The target is bS18, a protein of the small ribosomal subunit, from Pseudomonadota. The binder, an antibody Fv, sits on a helix and neighboring loops.

Target sequence: MARDMFKRRRYCRFSAEGIKQVDYKDVDLLKDFINENGKIIPARITGTKAKYQRQLTTAVKRARFLALLPYTDKH

Starting design: VH: EVQLVESGPGLVKPSETLSLTCTVSRFSDDINRWTWIRQPPGKGLEWIGGIVPGLKPYYSSWAKSRVTISVDTSKNQFSLKLSSVTAADTAVYYCARRYINLDKLSSYIDLWGQGTLVTVSS VL: DIQMTQSPSSLSASVGDRVTITCQSIKSIDIKYIGWYQQKPGKAPKLLIYETKNLSSGVPSRFSGSGSGTDFTLTISSLQPEDFATYYCAGQGDNPGLYTFGQGTKVEIK

In silico complex, binder last:
């Protein structure tokens, strides 16, 4: 076999779960895409499609503005 | 046409708890931080804190140790309790609506109650 | 959390004067987070300007706002008799749950 067929491919979780819109109120989902420094994890790492990555960014900003998620600097 | 009306005792004895209620004529689908502000006689506005229904309240640093803000959406009300009052807590107390615009990520107080004077005196 | 200092604390001006009130913060504040409030004696405050420069509904065009970073300004281009009031800047910093008022600027008729 010329390639590693058992290597795990990253898949867009939003597509795989049938999510049409990224919801800012779904805090548990959003937290899965935020690293310890409060940065949104890049799409190349998570496999997120570009359209969902843009929605994810918007949803995270909204959730932070409502204080549903911690902001990166309280100062 | 939303209206905010403060209610509660106008006179509170030192060391007791100041308790105020704001009645909101209608809670809308808009997202708002329901807010308390006070103004001691002859002095400026002092933000106390606020609450978005279903979320934790936020308080100014001075208020955090003595203030509880809560909301009861079934009664269209939110409330202020300020414990261990002194004469320094004499003020006009305002309830207010702090509108939150999630599209612009902006927020501002767009509606104020008429205010109620609370005097702390023996 | 954030501290905002208004200047001047009070001023006297004549009808028709151009009046400028400044609001300075220790830390930089996003322009979307600054507003100005007007309070007449014995009355509740009212929103004058939101997001630094946007006039609230019914506010005359003689009022304007500007600024960025740590410095924000309210201007009344031609003071009218009904403009004698106390003006407050207000806003939030990095924590969107918090809010702060400046100490106020009283505008009196000369």
């Amino acid at each position: 076999m010329a390639r590693d067929m058992f290597k795990r491919r990253r898949y867009c979780r939003f597509s795989a779960e049938g999510i049409k819109q990224v919801d800012y109120k779904d805090v548990d989902l959003l937290k899965d895409f935020i690293n310890e420094n409060g940065k949104i994890i890049p799409a190349r790492i998570t496999g997120t499609k570009a359209k969902y990555q843009r929605q994810l960014t918007t949803a995270v900003k909204r959730a932070r503005f409502l204080a549903l998620l911690p902001y990166t600097d309280k100062h | 046409e939303v209206q905010l009306v403060e209610s509660g005792p106008g006179l509170v004895k030192p060391s007791e708890t100041l308790s105020l209620t704001c009645t909101v004529s209608r809670f809308s689908d808009d997202i708002n931080r329901w807010t308390w502000i006070r103004q001691p006689p002859g002095k400026g506005l002092e933000w106390i804190g606020g609450i978005v229904p279903g979320l934790k309240p936020y308080y100014s640093s001075w208020a955090k140790s003595r203030v509880t803000i809560s909301v009861d959406t079934s009664k269209n009300q939110f409330s202020l309790k300020l414990s261990s009052v002194t004469a320094a807590d004499t003020a006009v107390y305002y309830c207010a609506r702090r509108y939150i615009n999630l599209d612009k990520l902006s927020s501002y107080i767009d509606l104020w109650g008429q205010g109620t004077l609370v005097t702390v005196s023996s | 959390d954030i501290q905002m200092t208004q200047s001047p604390s009070s001023l006297s001006a004549s009808v028709g004067d151009r009046v400028t009130i400044t609001c300075q913060s220790i830390k930089s504040i996003d322009i979307k987070y600054i507003g100005w409030y007007q309070q007449k004696p014995g009355k509740a405050p009212k929103l004058l300007i939101y997001e630094t420069k946007n006039l609230s509904s019914g506010v005359p065009s003689r009022f304007s706002g500007s600024g960025s970073g740590t410095d924000f300004t309210l201007t009344i281009s031609s003071l009218q008799p009904e403009d004698f009031a106390t003006y407050y800047c207000a806003g939030q910093g990095d924590n969107p749950g918090l809010y702060t008022f400046g100490q106020g600027t009283k505008v009196e008729i000369k």

The site comprises Lys61, Arg62, Arg64, Phe65 and Leu66 on the helix, plus loop residues Tyr24, Lys25, Ala67, Leu68, Tyr71 and Asp73. Binder residues are labeled heavy or light; all others are the target's. Numbering is sequential along each chain.

Every structure and binding verdict here is computed, not measured. Each step mutates the best design so far, the template, and is compared with it.

## Step 1: Light 33

Light tyrosine 33, which rests against Phe65, goes to leucine. This is predicted to bind better and becomes the template. Leucine keeps that contact, and light Pro96 gains Ala67. A smaller, nonpolar neighbor may let the loops settle more snugly around the ring.

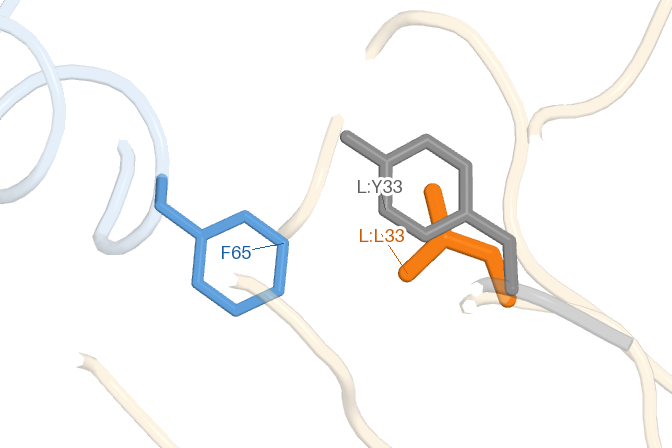
Light tyrosine 33 to leucine beside Phe65, with the old side chain gray, the new orange and the target blue. Only one of the repeated predictions is pictured each time, with dashes for its possible hydrogen bonds; the description keeps to bonds found in a majority of the models.

## Step 2: Light 94

Light aspartate 94, grazing Tyr71, goes to valine. The mutation is predicted to be harmless, but no improvement, so the template stays. Valine only brushes Tyr71 and Asp73; removing a negative charge near Asp73 apparently matters little at this edge.

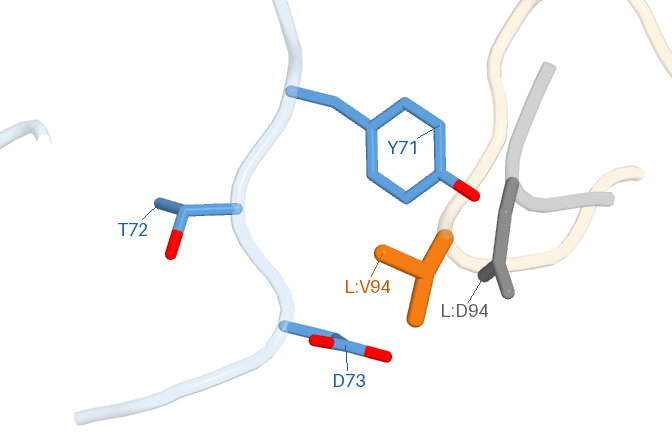
Light aspartate 94 to valine near Tyr71, Thr72 and Asp73.

## Step 3: Heavy 31, 57, 58 and light 97

Heavy isoleucine 31 goes to leucine, heavy proline 57 to threonine, heavy tyrosine 58 to arginine and light glycine 97 to leucine. The isoleucine skims Tyr24 and Leu66, the proline has no steady contact, the tyrosine lies against Ala67 and hydrogen-bonds to its backbone, and the glycine grazes Ala67.

The calculation favors the set, and all four carry forward. Heavy Leu31 and Leu55 now press on Leu66, light Leu97 meets Ala67, and light Asn95 hydrogen-bonds to Tyr71. Heavy Thr57 and Arg58 make no lasting contact. Extra nonpolar packing plausibly outweighs the lost tyrosine contacts, though no mutation can be credited alone.

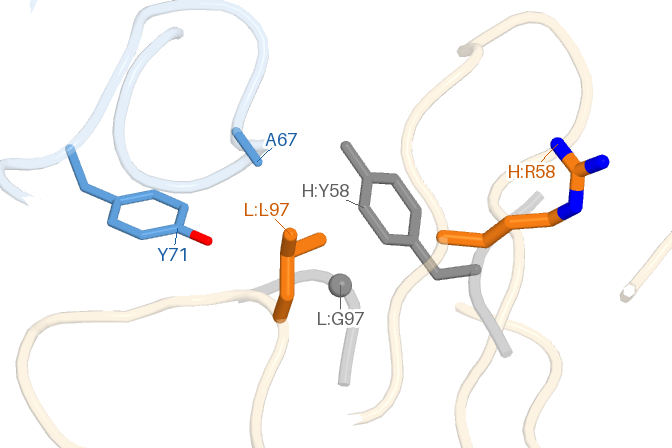
Heavy tyrosine 58 to arginine and light glycine 97 to leucine, with Ala67 and Tyr71.

## Step 4: Heavy 33, 57, 102 and light 97

The mutations are heavy arginine 33 to lysine, heavy threonine 57 to leucine, heavy leucine 102 to valine and light leucine 97 to phenylalanine. The arginine grazes Leu66, the threonine is free, and light Leu97 touches Ala67. Heavy Leu102 contacts Tyr24, Arg62 and Leu66, with a backbone hydrogen bond to Arg62.

The variant is predicted to bind far worse and is dropped. Light Phe97 still reaches Ala67, but heavy Val102 loses Tyr24 and the hydrogen bond, and contacts with Leu66, Phe65 and Tyr71 weaken elsewhere. Valine may be too short, though it is not the only suspect.

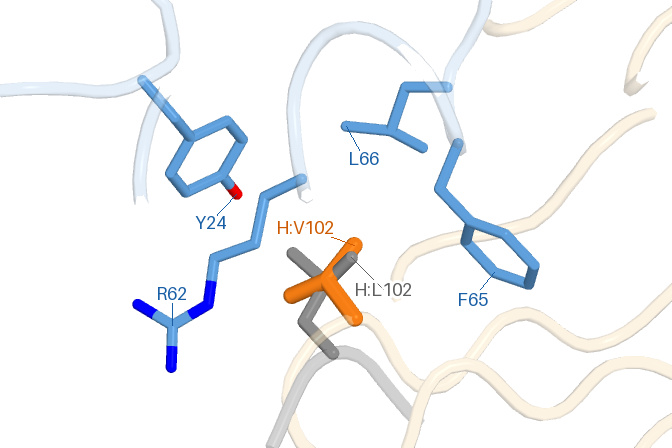
Heavy leucine 102 to valine among Tyr24, Arg62, Phe65 and Leu66.

## Step 5: Heavy 105 and 106

Heavy leucine 105, lying against Arg62 and Phe65, goes to arginine, as does heavy serine 106, which skims Phe65. The pair is strongly disfavored by the calculation and discarded. No reliable pose emerges, but added positive charge near Lys61 and Arg62 could be repelled.

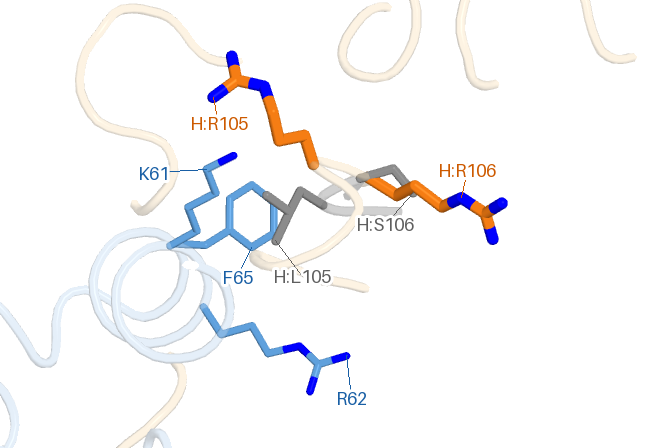
Heavy leucine 105 and serine 106, each to arginine, overlaid on the template's pose near Lys61, Arg62 and Phe65.

## Step 6: Heavy 31, 55, 102 and light 95

Heavy leucine 31 goes to phenylalanine, while heavy leucine 55, heavy leucine 102 and light asparagine 95 each go to glutamate. All three leucines touch Leu66, with heavy 55 also reaching Leu68 and heavy 102 reaching Tyr24 and Arg62. The asparagine hydrogen-bonds to Tyr71.

Predicted binding is much worse, so the template stands. The pose is uncertain; burying carboxylates against nonpolar side chains is a likely cost.

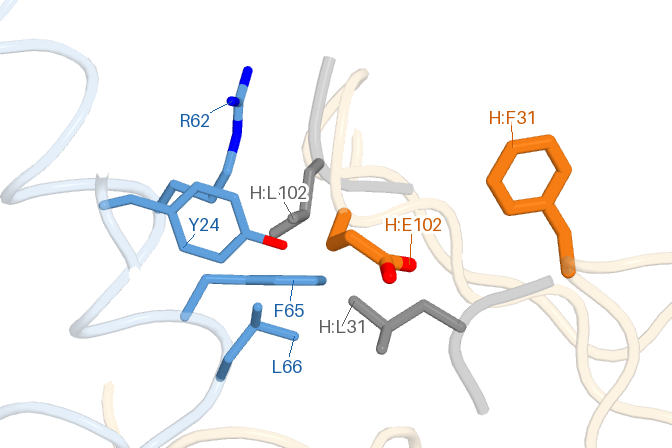
Heavy leucine 102 to glutamate and heavy leucine 31 to phenylalanine, with Tyr24, Arg62, Phe65 and Leu66.

## Step 7: Heavy 33 and 107

Heavy arginine 33, just brushing Leu66, goes to leucine, and heavy serine 107, against Phe65, goes to threonine. Together they are predicted to be helpful and enter the template.

Heavy Thr107 stays on Phe65, while heavy Leu33 has no steady contact. Heavy Lys56 now meets Ala67 and hydrogen-bonds to its backbone, heavy Leu55 trades Leu66 for Lys25, and light Leu97 shifts from Ala67 toward Leu66. The gain could come from threonine's extra methyl, the lost charge or this rearrangement.

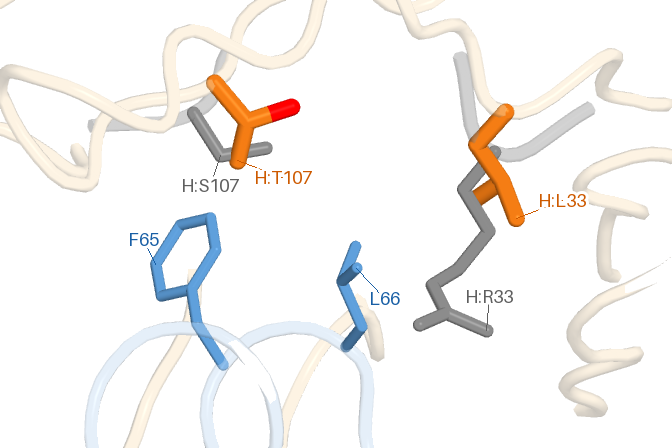
Heavy serine 107 to threonine and heavy arginine 33 to leucine, near Phe65 and Leu66.

## Step 8: Heavy 100

Heavy isoleucine 100, bridging Phe65 and Leu66, goes to lysine. This is predicted to be very harmful and is not kept. Lysine touches Phe65 and hydrogen-bonds to its backbone but loses Leu66, and heavy Lys56 releases Ala67. A hydrogen bond apparently cannot pay for placing charge in this greasy spot.

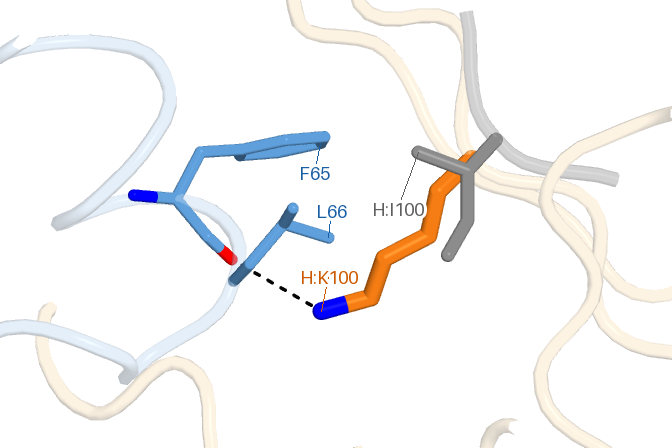
Heavy isoleucine 100 to lysine beside Phe65 and Leu66.

## Step 9: Heavy 31, 102, 105 and 106

On the heavy chain, leucine 31 goes to tyrosine, leucine 102 to alanine, leucine 105 to valine and serine 106 to arginine. Between them, the original residues cover Tyr24, Arg62, Phe65 and Leu66. The calculation strongly disfavors the combination, which is dropped. With no dependable pose, hollowed-out packing from the two shortened leucines is only a reasonable guess.

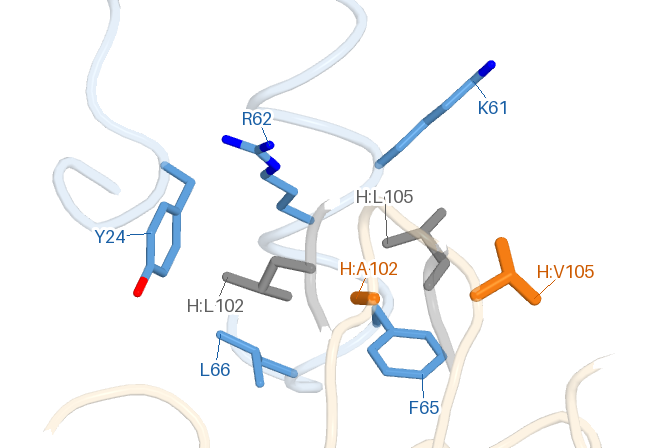
Heavy leucine 102 to alanine and heavy leucine 105 to valine, overlaid on the template's pose by Tyr24, Arg62, Phe65 and Leu66.

## Step 10: Heavy 29 and 52

Heavy aspartate 29 goes to lysine and heavy valine 52 to isoleucine; neither original touches the target steadily. Predicted binding is about the same, and the template stays. Lysine remains clear, and isoleucine only grazes Leu66, probably too lightly to matter.

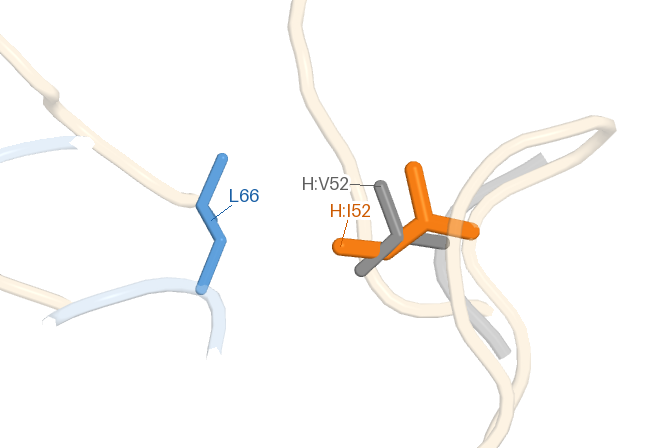
Heavy valine 52 to isoleucine near Leu66.

## Step 11: Heavy 31, 55, 100 and light 97

Heavy leucine 31 goes to glutamine, heavy leucine 55 to asparagine, heavy isoleucine 100 to leucine and light leucine 97 to lysine. Heavy Leu55 touches Lys25 and Leu68; the others surround Leu66, with heavy Ile100 also on Phe65.

The result is predicted to bind far worse and is set aside. Its placement is unresolved, but three polar replacements probably suit this nonpolar patch poorly.

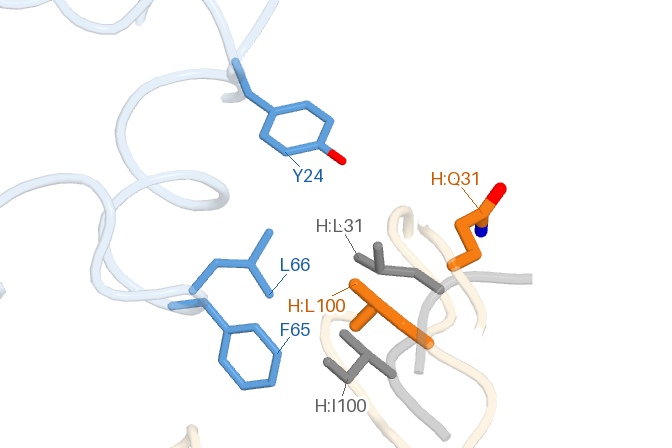
Heavy isoleucine 100 to leucine and heavy leucine 31 to glutamine, with Tyr24, Phe65 and Leu66.

## Step 12: Heavy 102 and 106

Heavy leucine 102, nestled among Tyr24, Arg62 and Leu66, goes to tyrosine, and heavy serine 106, skimming Phe65, goes to glycine. The pair is predicted to be very harmful and is dropped. Tyrosine loses Leu66 and the backbone hydrogen bond to Arg62, and light Pro96 leaves Tyr71. The ring may fit badly, or glycine may loosen the loop.

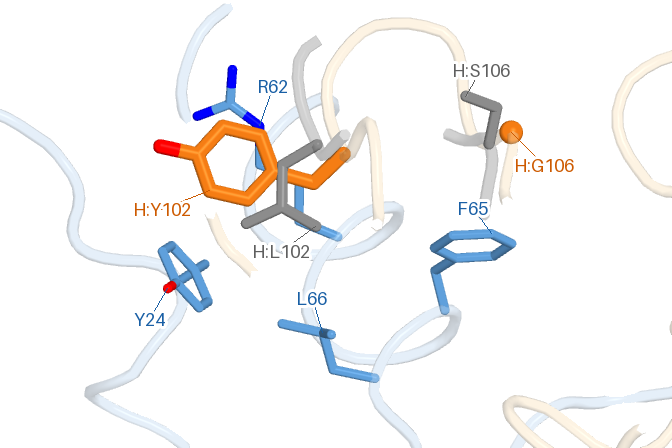
Heavy leucine 102 to tyrosine and heavy serine 106 to glycine, with Tyr24, Arg62, Phe65 and Leu66.

## Step 13: Light 29 and 31

Light isoleucine 29 goes to leucine and light isoleucine 31 to proline, both at positions without steady target contact. The calculation is indifferent, leaving the template unchanged. The replacements also stay off the target, which likely explains it.

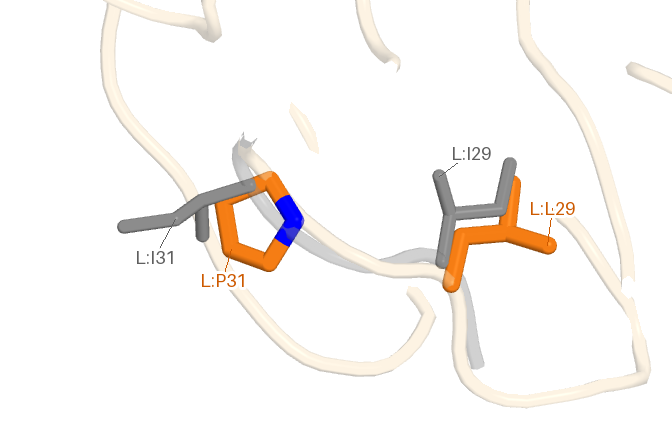
Light isoleucine 29 to leucine and light isoleucine 31 to proline, with no target residue nearby.

## Step 14: Heavy 55, 102, 107 and light 92

Heavy leucines 55 and 102 go to phenylalanine, and heavy threonine 107 and light glutamine 92 to serine. The first leucine touches Lys25 and Leu68, the second Tyr24, Arg62 and Leu66. The threonine rests on Phe65, which the glutamine grazes.

This is predicted to bind much worse and is discarded. Heavy Phe102 preserves leucine's contacts, but heavy Phe55 swaps Lys25 for Leu66, both serines ease off Phe65, and heavy Lys56 loses Ala67 and Leu68. Those losses may contribute, though blame cannot be assigned.

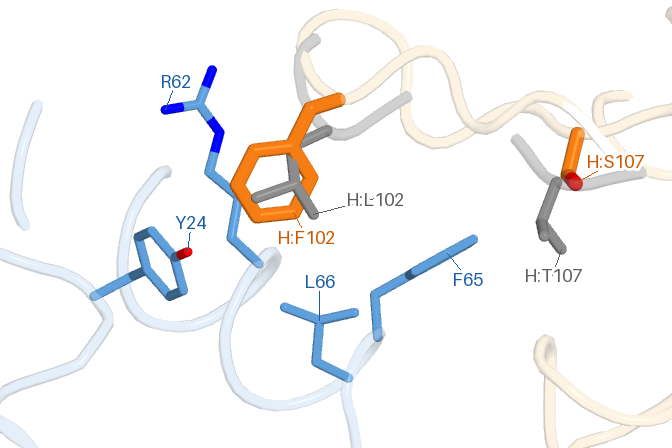
Heavy leucine 102 to phenylalanine and heavy threonine 107 to serine, with Tyr24, Arg62, Phe65 and Leu66.

## Step 15: Heavy 29

Heavy aspartate 29, clear of the target, goes to lysine on its own. The mutation is predicted to be harmless but brings no gain, and is not kept. Light Pro96 slips off Tyr71, while the lysine seems too remote for its charge to count.

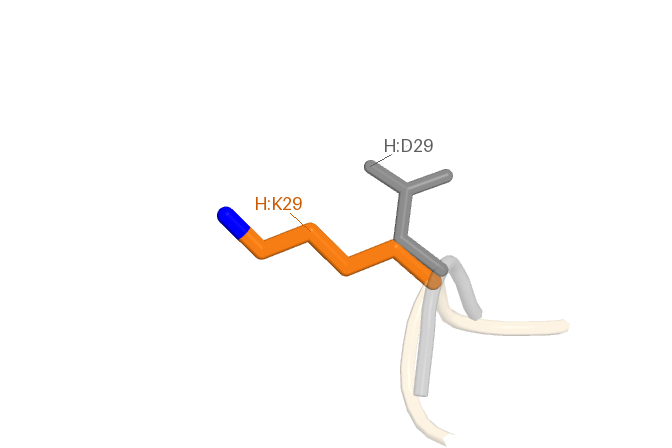
Heavy aspartate 29 to lysine, with no target residue nearby.

## Step 16: Light 97

Light leucine 97, against Leu66, goes to threonine. The calculation strongly disfavors this, and the template stands. Threonine merely brushes Ala67, and heavy Lys56 loses Ala67 and Leu68. Leucine's nonpolar reach seems to support the neighboring heavy loop's contacts too.

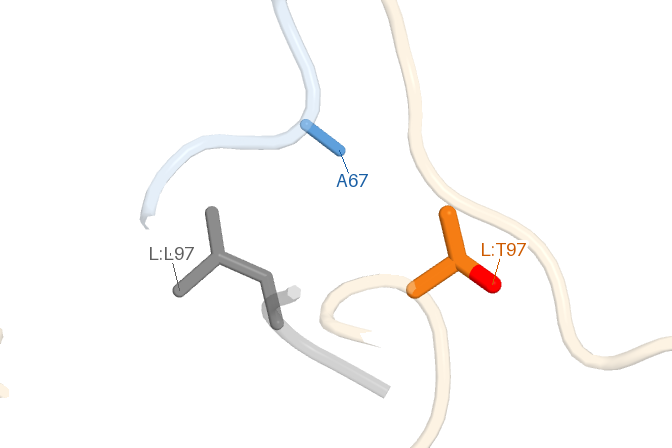
Light leucine 97 to threonine near Ala67, with the template overlaid on the variant's pose.

## The final design

The best design is the step 7 template, carrying the mutations of steps 1, 3 and 7. It is predicted to bind far better than the start, with a confidently modelled interface.

Final design: VH: EVQLVESGPGLVKPSETLSLTCTVSRFSDDLNLWTWIRQPPGKGLEWIGGIVPGLKTRYSSWAKSRVTISVDTSKNQFSLKLSSVTAADTAVYYCARRYINLDKLSTYIDLWGQGTLVTVSS VL: DIQMTQSPSSLSASVGDRVTITCQSIKSIDIKLIGWYQQKPGKAPKLLIYETKNLSSGVPSRFSGSGSGTDFTLTISSLQPEDFATYYCAGQGDNPLLYTFGQGTKVEIK

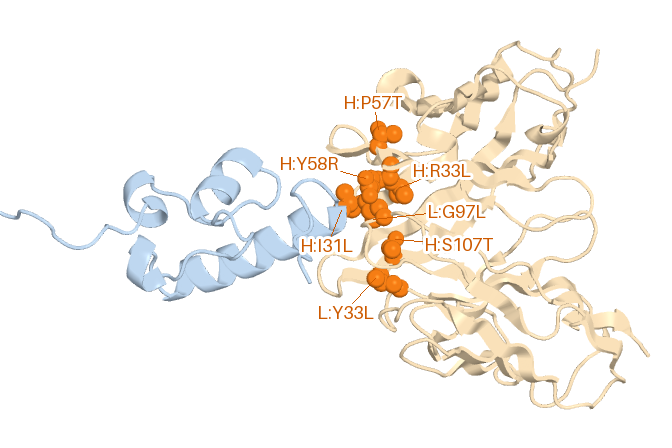
The final complex, target pale blue and binder pale orange, with side chains that differ from the start as orange spheres.

The predictions favor aliphatic packing around Phe65 and Leu66. Single mutations give the clearest evidence: leucine over tyrosine at light 33, isoleucine over lysine at heavy 100, and leucine over threonine at light 97. Leucines at heavy 31, 55, 102 and 105, heavy Thr107 and light Pro96 complete the packing, though their individual contributions are untested. Around it, heavy Asp103 forms a salt bridge with Arg62, heavy Leu102 hydrogen-bonds to Arg62 through backbone, and heavy Lys56 hydrogen-bonds to the Ala67 backbone.

Heavy 29 and 52 and light 29, 31 and 94 appear tolerant. The predictions argue against charging or shortening the core aliphatic residues and, less cleanly, against adding arginines near Arg62 or replacing heavy Leu102 with anything tried, smaller, aromatic or acidic.